# Interface Edits in a Minibinder Against a Bacterial Cell Wall Hydrolase

The target is a bacterial cell wall hydrolase, or possibly one domain of it.

Target sequence: MWSYYEIVMLALTIWREARGETREAKIAVAHTIVNRVNNPGWWGNDIISVLTKKWQYSSMTDPNDRQLTNWPKTGDPVFSECLEIARSVVDGSHKSPLKGIDSYYDDSLKGNAIPKWAKENPDRLVGKIGRLNFYNLDKDVER

Starting binder sequence: MSEEDRKLLQRTVRKLARTAVKFGLSPGEVDRELEPFRKVATPEQMKEAIRIAFRMMVRSLKKSKSMEEAEEIARKYSAVLATLGLILKRM

In silico complex, binder last:
């Protein structure tokens, strides 16, 4: 069972990563994080370790990432949506739009800027929602 | 940064963040509270200040007893973190 702080941290991550994306994309992003938490080991062993793992969510850890300093204003309706999505993904009432997803990158990355893990694993692409390209890199991630 | 400087930075940031959170300071009020620190801080000290404030938020969130309380804690810390981030961005 996820604690209140874990749900808030998930919601903040969704907001930072996908606040400008569609609701479906936000749900998918939430599922990538939840799937990592549910498959402990390489990804991390809990939400904080997953979100703070070096090189995975720079928006949560890197002072040089412009997203680290970006916080929702009081009453932000998009953040309220992210909280609702976080609860619903965790309690199972929002199913993933794409099966088995654990990773993604944004279309703004072109050519050599595309992550090496994506270029090396074209067969692991699951689908695209909006600008986000979702992958199943870990075969043990099934949801 | 010397060990003495790191400890002073930690005490300074903790005191400012606790005050801002306790009294629910607006971003403008937080900025005024940070003025003495802002005048002397290096970019590296500012980055560390952000890390310190973030860890404080996580510790406070872990003590929360309801979603309402957790959201309130996140909101109050956002004024601190956003202000520190804006200062760093301008450096």

All structures and effects on binding described here are computed predictions, and none has been measured.

## 1. I50→Q and S66→I

The first variant combines binder edits I50→Q and S66→I, and it scores below the starting design. I50, in helix 3, only grazes target T69, and the loop residue S66 lies at the edge of contact with target Y4. The edits make a hydrophobic helix position polar and a polar loop position hydrophobic, after which the binder cannot be placed reliably on the target. Such light contacts do not explain the decline. The starting design remains the running best.

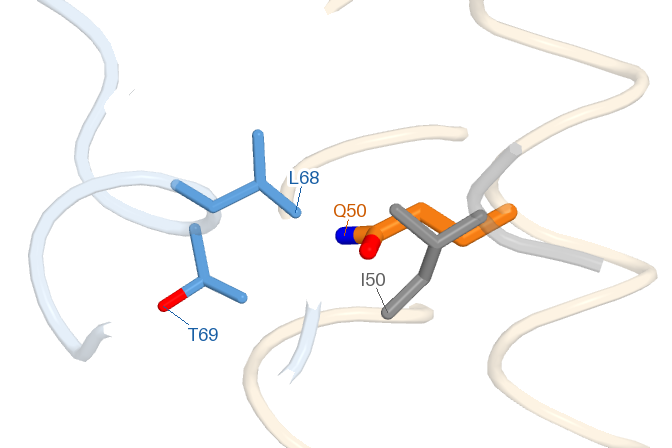
I50→Q near target L68 and T69, with the variant laid onto the earlier pose, the old side chain in gray, the new one in orange and target residues in blue. In every panel, a dashed line is a polar contact in that particular model; the description keeps to bonds found in a majority of the models.

## 2. V58→R and R75→Y

With V58→R and R75→Y, the design scores far above the running best. In helix 4, R75 rests only against target T74. The tyrosine that replaces it lies along the target loop from P72 through G75, meets target F79, and hydrogen-bonds to target S80 and the backbone of target D76. A flat ring with a terminal hydroxyl seems well matched to this mixture of packing surface and polar groups.

In helix 3, position 58 trades a faint contact with target M9 for packing against target Y5. Binder S64 and A70 also settle against target Y4, and binder M67 reaches target L83. This comparison alone cannot divide the credit, and both edits are carried forward.

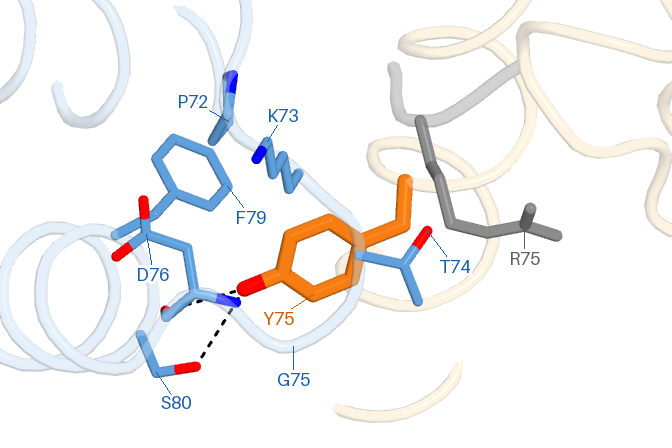
R75→Y beside target P72 through D76, F79 and S80.

## 3. E71→D and L81→Y

The calculation strongly disfavors E71→D with L81→Y, both in helix 4. In the running best, E71 hydrogen-bonds to target S80 and leans on target L83, while L81 sits against target W71. The variant has no dependable bound arrangement. Aspartate keeps the charge but may be too short for the hydrogen bond, and tyrosine may crowd the tryptophan. Either could account for the loss.

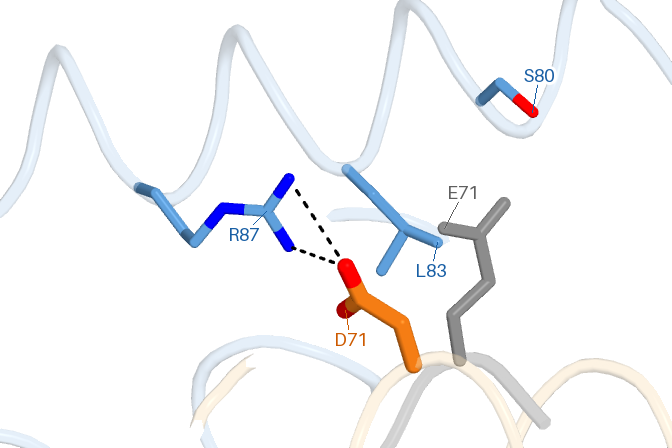
E71→D with target S80, L83 and R87.

## 4. R58→L and G85→E

Pairing R58→L with G85→E gives a variant that scores far below the running best. Before the edits, R58 contacts target Y5, and G85 in helix 4 just brushes target T69. Afterward the binder's placement is uncertain. Glutamate adds bulk and charge where there was no side chain, which may be awkward so near a target loop, but its effect cannot be separated from that of the leucine.

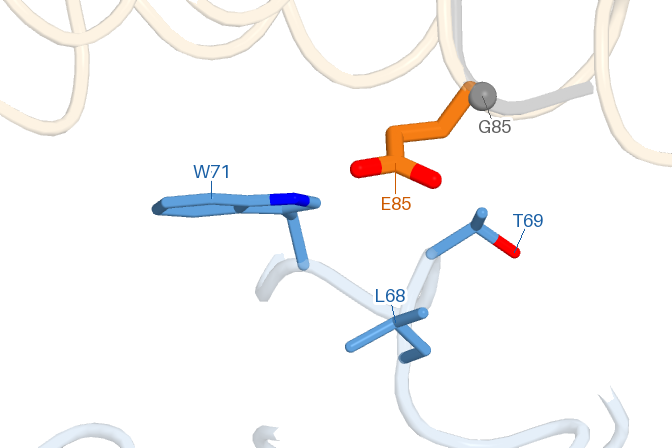
G85→E near target L68, T69 and W71, with the variant superposed on the earlier pose.

## 5. Y75→P and L81→I

Y75→P and L81→I together are heavily disfavored by the calculation, which finds no convincing complex. Proline removes the ring and hydroxyl that engage the target around P72 to S80, and its lack of a backbone NH may also distort helix 4. Isoleucine keeps position 81 hydrophobic but changes the shape offered to target W71. The proline is the likelier cause on chemical grounds, though it is not tested alone.

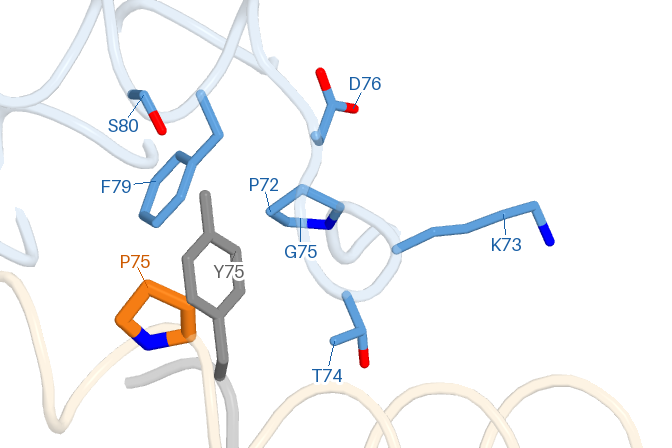
Y75→P with target P72 through D76, F79 and S80.

## 6. R58→Y and S66→M

A variant carrying R58→Y and S66→M scores far below the running best. A rigid ring replaces the flexible arginine next to target Y5, and a longer, hydrophobic side chain replaces the loop serine that skims target Y4. The predicted docking is too uncertain to assign new contacts. Added bulk near the start of this target helix is a possible cause at either position.

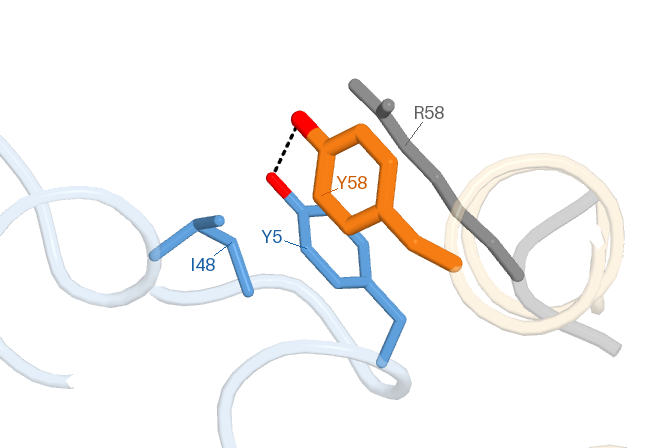
R58→Y with target Y5 and I48.

## 7. R58→W

The single edit R58→W is strongly disfavored by the calculation. The arginine's packing against target Y5 gives way to a complex with no reliable geometry, and here the result belongs to position 58 alone. Arginine is long but can bend around its neighbors, whereas the indole of tryptophan is broad and rigid. The site probably lacks room for such a ring.

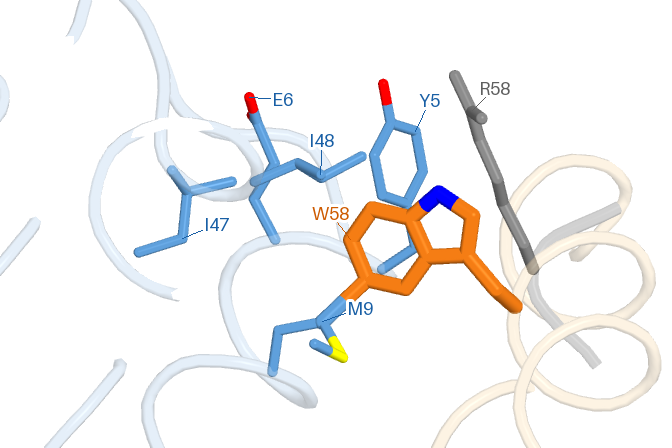
R58→W among target Y5, E6, M9, I47 and I48.

## 8. R58→H and L61→F

With R58→H and L61→F, the design scores far below the running best. These residues lie about a turn apart on helix 3 and both contact target Y5, with L61 also meeting target V8. Once both carry rings, the binder has no well-defined position on the target. Crowding around target Y5 is a reasonable inference, although the share of each edit is unknown.

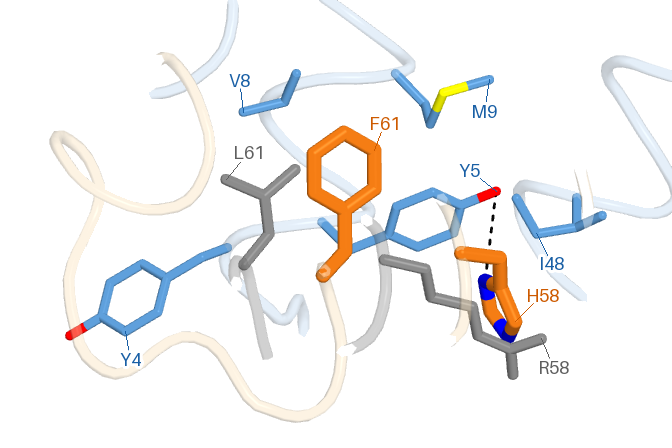
L61→F and R58→H with target Y4, Y5, V8, M9 and I48.

## 9. L61→E and S64→N

The calculation disfavors L61→E with S64→N by a wide margin and yields no trustworthy binding mode. In the running best, L61 covers nonpolar surface on target Y5 and V8, and the loop residue S64 rests on target Y4. Glutamate at 61 would have to shed water to lie on that surface, probably with little in return. The larger asparagine at 64 may also contribute.

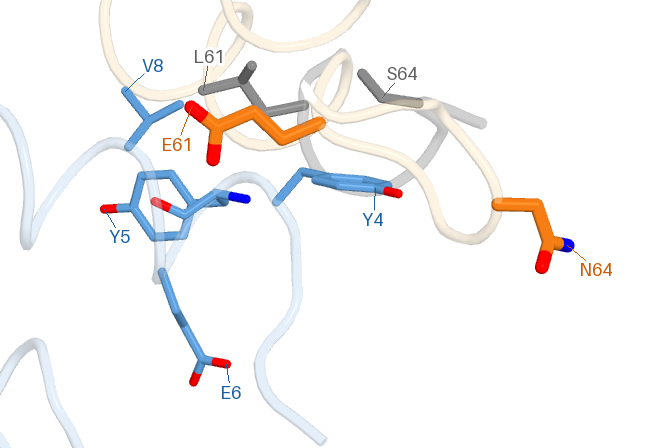
L61→E and S64→N near target Y4, Y5, E6 and V8, with the variant laid onto the earlier pose.

## 10. L61→F and K62→M

Combining L61→F and K62→M in helix 3 produces a design that scores far below the running best. Phenylalanine still contacts target Y5 and V8, but methionine does not keep the lysine's hold on target Y5. Farther away, binder F54 loses target M9, and binder M67 loses target L83. One reading is that the larger ring props the surfaces apart, though the methionine could share the responsibility. An edited residue can keep its partners while the surrounding interface loosens.

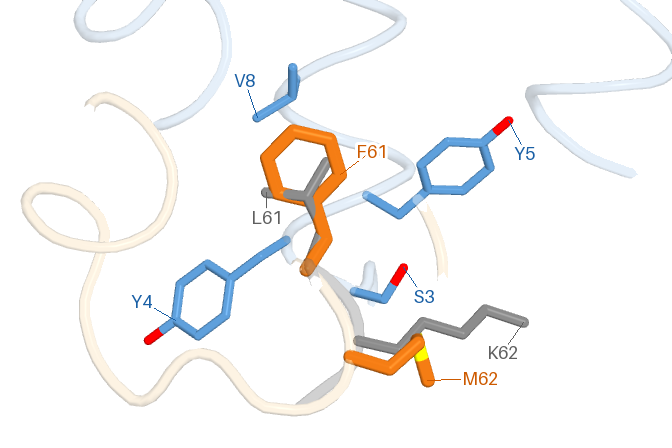
L61→F and K62→M with target S3, Y4, Y5 and V8.

## 11. Y75→R

Y75→R, which restores the starting residue, is strongly disfavored by the calculation. Without the tyrosine's packing along the target loop and its hydrogen bonds to target D76 and S80, the binder cannot be docked with confidence. This variant differs from the start only by R58, so the result indicates that the gain in variant 2 depends on Y75.

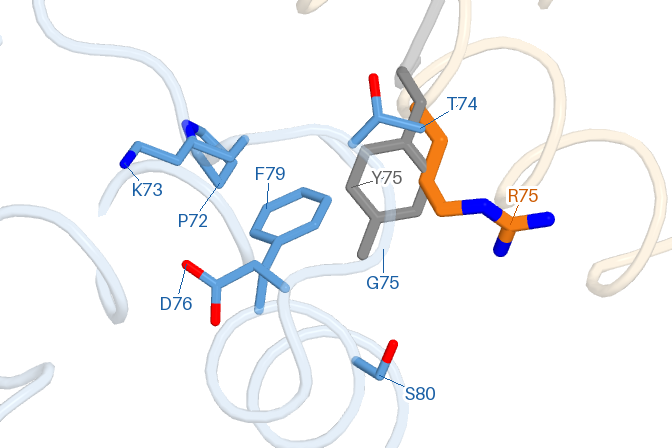
Y75→R beside target P72 through D76, F79 and S80.

## 12. V21→L and A74→V

The variant with V21→L and A74→V scores above the running best. In helix 4, A74 only just reaches target V8 and F79, whereas valine fits against target P72 and F79. Its extra methyl groups plausibly fill a small hydrophobic gap next to binder Y75. The gain comes even though binder S64 and A70 lose their packing against target Y4.

Position 21, in helix 1, makes no lasting target contact with either side chain, but an effect through the binder's own fold cannot be excluded. Both edits join the running best.

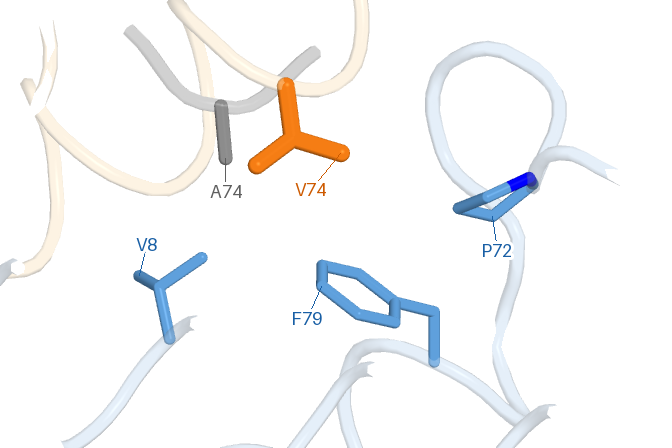
A74→V with target V8, P72 and F79.

## 13. K62→M and S78→Y

K62→M with S78→Y scores below the new running best. In helix 4, S78 hydrogen-bonds to the backbone of target P72, and tyrosine exchanges that bond for packing against target W71, P72 and K73. M62 keeps contact with target Y5 and adds target S3.

Other binder residues adjust. S64 regains target Y4, V74 leaves target P72 for packing and a backbone hydrogen bond with target W71, and Y75 loses its bond to target S80. Broader contact may fail to repay the loss of a well-placed serine, although neither edit is isolated.

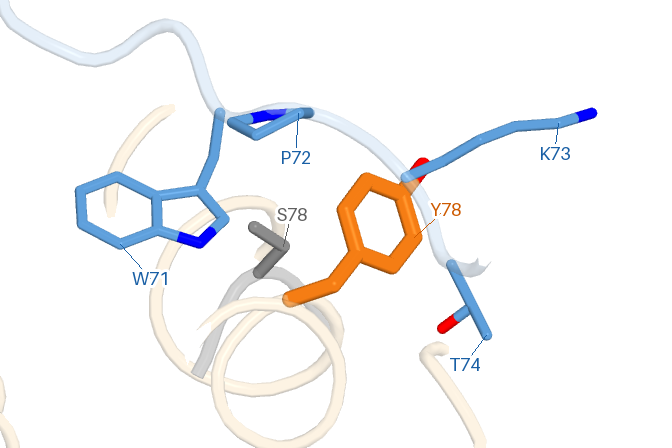
S78→Y with target W71, P72, K73 and T74.

## 14. R58→V and L61→E

Together, R58→V and L61→E are heavily disfavored by the calculation. In the running best, R58 hydrogen-bonds to target Y5 and lies against target Y5 and M9, while L61 covers target Y5 and V8. The variant settles into no reliable complex. It shares E61 with variant 9, which suggests that charge is poorly tolerated on this nonpolar patch, but each case includes a second edit.

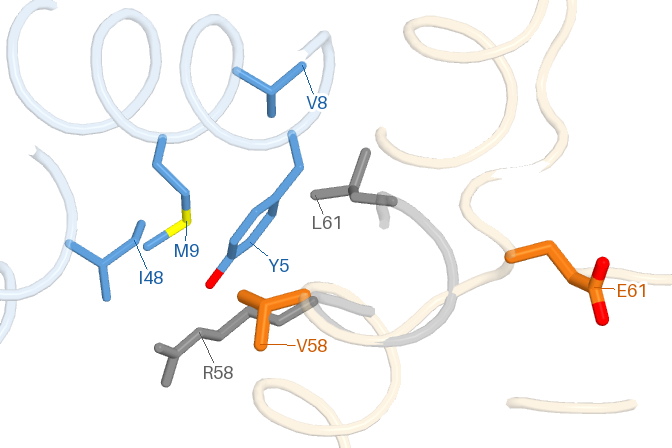
R58→V and L61→E near target Y5, V8, M9 and I48, with the variant superposed on the earlier pose.

## 15. S64→Y

On its own, S64→Y scores far below the running best. This loop position makes only glancing contact with target Y4 as either serine or tyrosine, so the ring adds little. Meanwhile binder K62 loses target Y5, binder V74 loses target P72, and binder Y75 loses its hydrogen bond to target S80. The bulkier residue may alter the turn between helices 3 and 4, shifting how both meet the target.

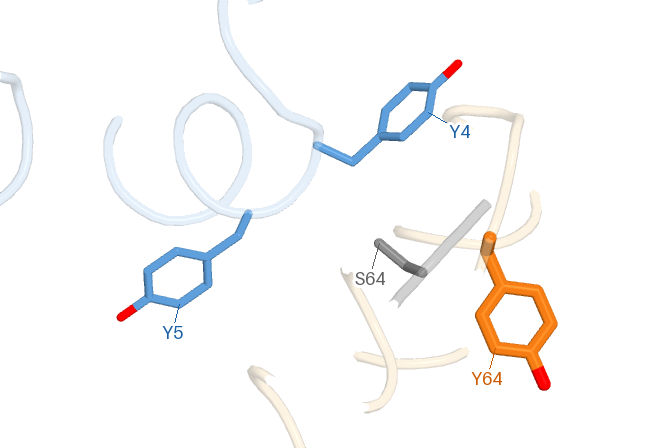
S64→Y with target Y4 and Y5.

## 16. Y75→V

The calculation strongly disfavors Y75→V. Valine still touches target K73 and T74, but it misses target P72, G75 and F79 and has no hydroxyl for hydrogen bonding. The losses extend along helix 4: M67 parts from target R87, V74 from target P72, and S78 from the backbone of that same proline. Hydrophobic character alone appears insufficient here, and the tyrosine may help to seat the whole helix.

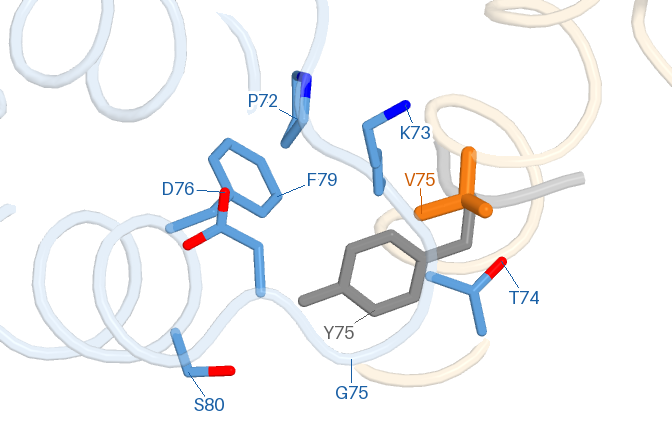
Y75→V with target P72 through D76, F79 and S80.

## 17. Y75→R

Made in the design that now carries L21 and V74, Y75→R again scores far below the running best. Arginine retains only the contact with target T74. Binder E71 also loses its hydrogen bond to target S80, and binder V74 its packing against target P72. Arginine has length and hydrogen-bond donors, yet it apparently cannot reproduce the fit of the phenol ring.

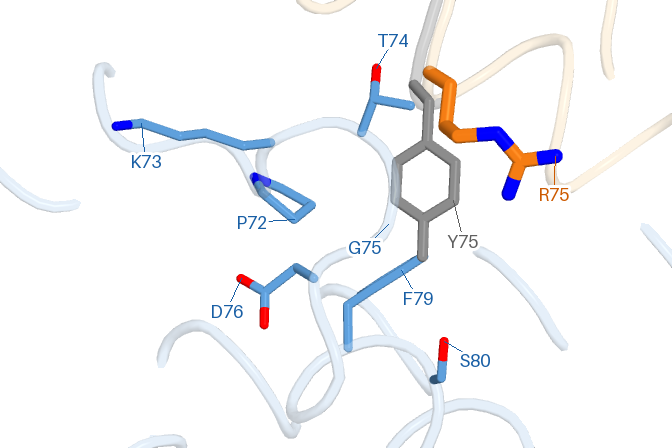
Y75→R alongside target P72 through D76, F79 and S80.

## 18. M57→R and Y75→F

M57→R paired with Y75→F is disfavored by the calculation by a large margin, and the bound position becomes uncertain. M57, in helix 3, lies against target W71, so arginine brings charge to a largely hydrophobic contact. Phenylalanine preserves the ring at 75 but lacks the hydroxyl for bonding to target D76 and S80. Since either change could be costly, the value of the hydroxyl itself remains unresolved.

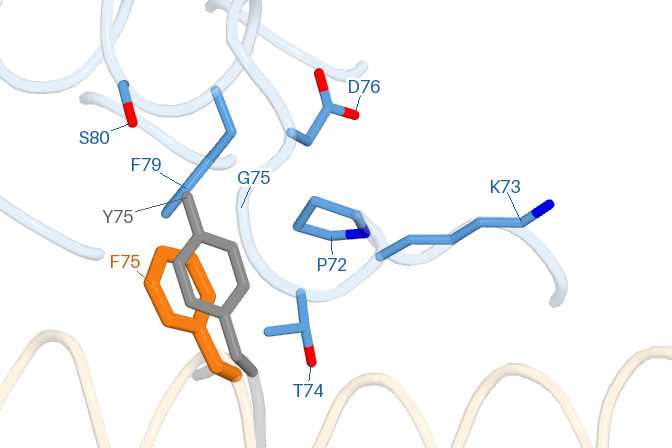
Y75→F near target P72 through D76, F79 and S80, with the variant laid onto the earlier pose.

## 19. R58→V

R58→V, a return to the starting residue, scores above the running best and is kept. Valine maintains packing against target Y5 while giving up the arginine's hydrogen bond to it and the contact with target M9. Elsewhere, binder V74 gains target L12. A compact side chain may let the surfaces settle together with less cost in lost flexibility. The result supports Y75 as the source of the gain in variant 2, and it identifies L61→E as the damaging edit in variant 14.

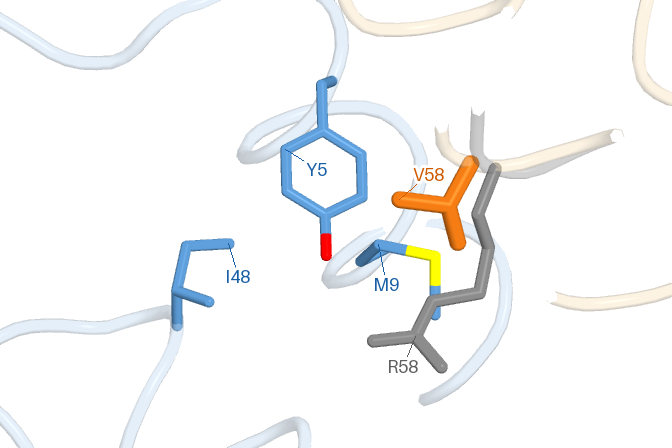
R58→V with target Y5, M9 and I48.

## What the predictions favor

Variant 19 is the best design overall. It scores far above the start, has a confidently predicted interface, and differs from the start by V21→L, A74→V and R75→Y.

Final binder sequence: MSEEDRKLLQRTVRKLARTALKFGLSPGEVDRELEPFRKVATPEQMKEAIRIAFRMMVRSLKKSKSMEEAEEIVYKYSAVLATLGLILKRM

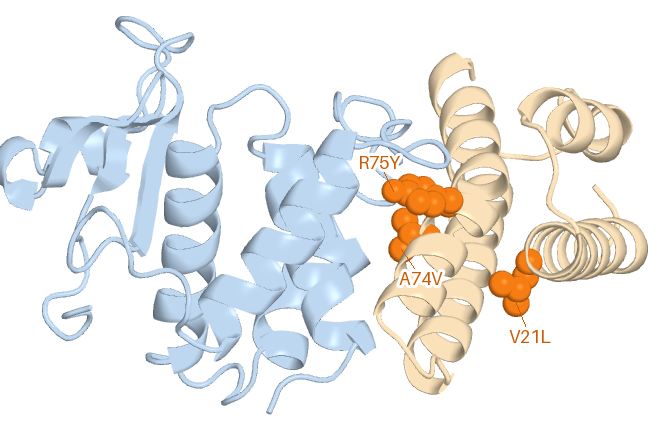
The final complex, with the target in pale blue, the binder in pale orange and the side chains that differ from the start as orange spheres.

Binder helices 3 and 4 carry the modelled interface. The clearest preference is for tyrosine at 75, where it spans target P72 through G75 and F79 and hydrogen-bonds to the backbone of target D76. Beside it, the best design has a small branched hydrophobe, V74, against target L12, P72 and F79, although its benefit is never separated from that of binder L21. The favored designs also keep polar side chains of suitable reach, with E71 bonding to target S80 and S78 to the backbone of target P72.

The remaining interface is mostly side-chain packing. Binder F54, M57 and L81 gather around target W71. Binder V58, L61 and K62 meet target Y5, and binder M67 bridges target Y4, I7, L83 and R87. Binder K47, I50, L86 and L88 extend the contact across target M60, T61, L68 and T69.

The predictions favor compact aliphatic residues at binder positions 58 and 61 and a small residue at 64. They weigh directly against tryptophan at 58, glutamate at 61, tyrosine at 64, and arginine or valine at 75. Paired edits suggest, less firmly, avoiding other rings at 58 or 61, a shorter acid at 71, proline at 75, tyrosine at 78 or 81, and charge at 57 or 85.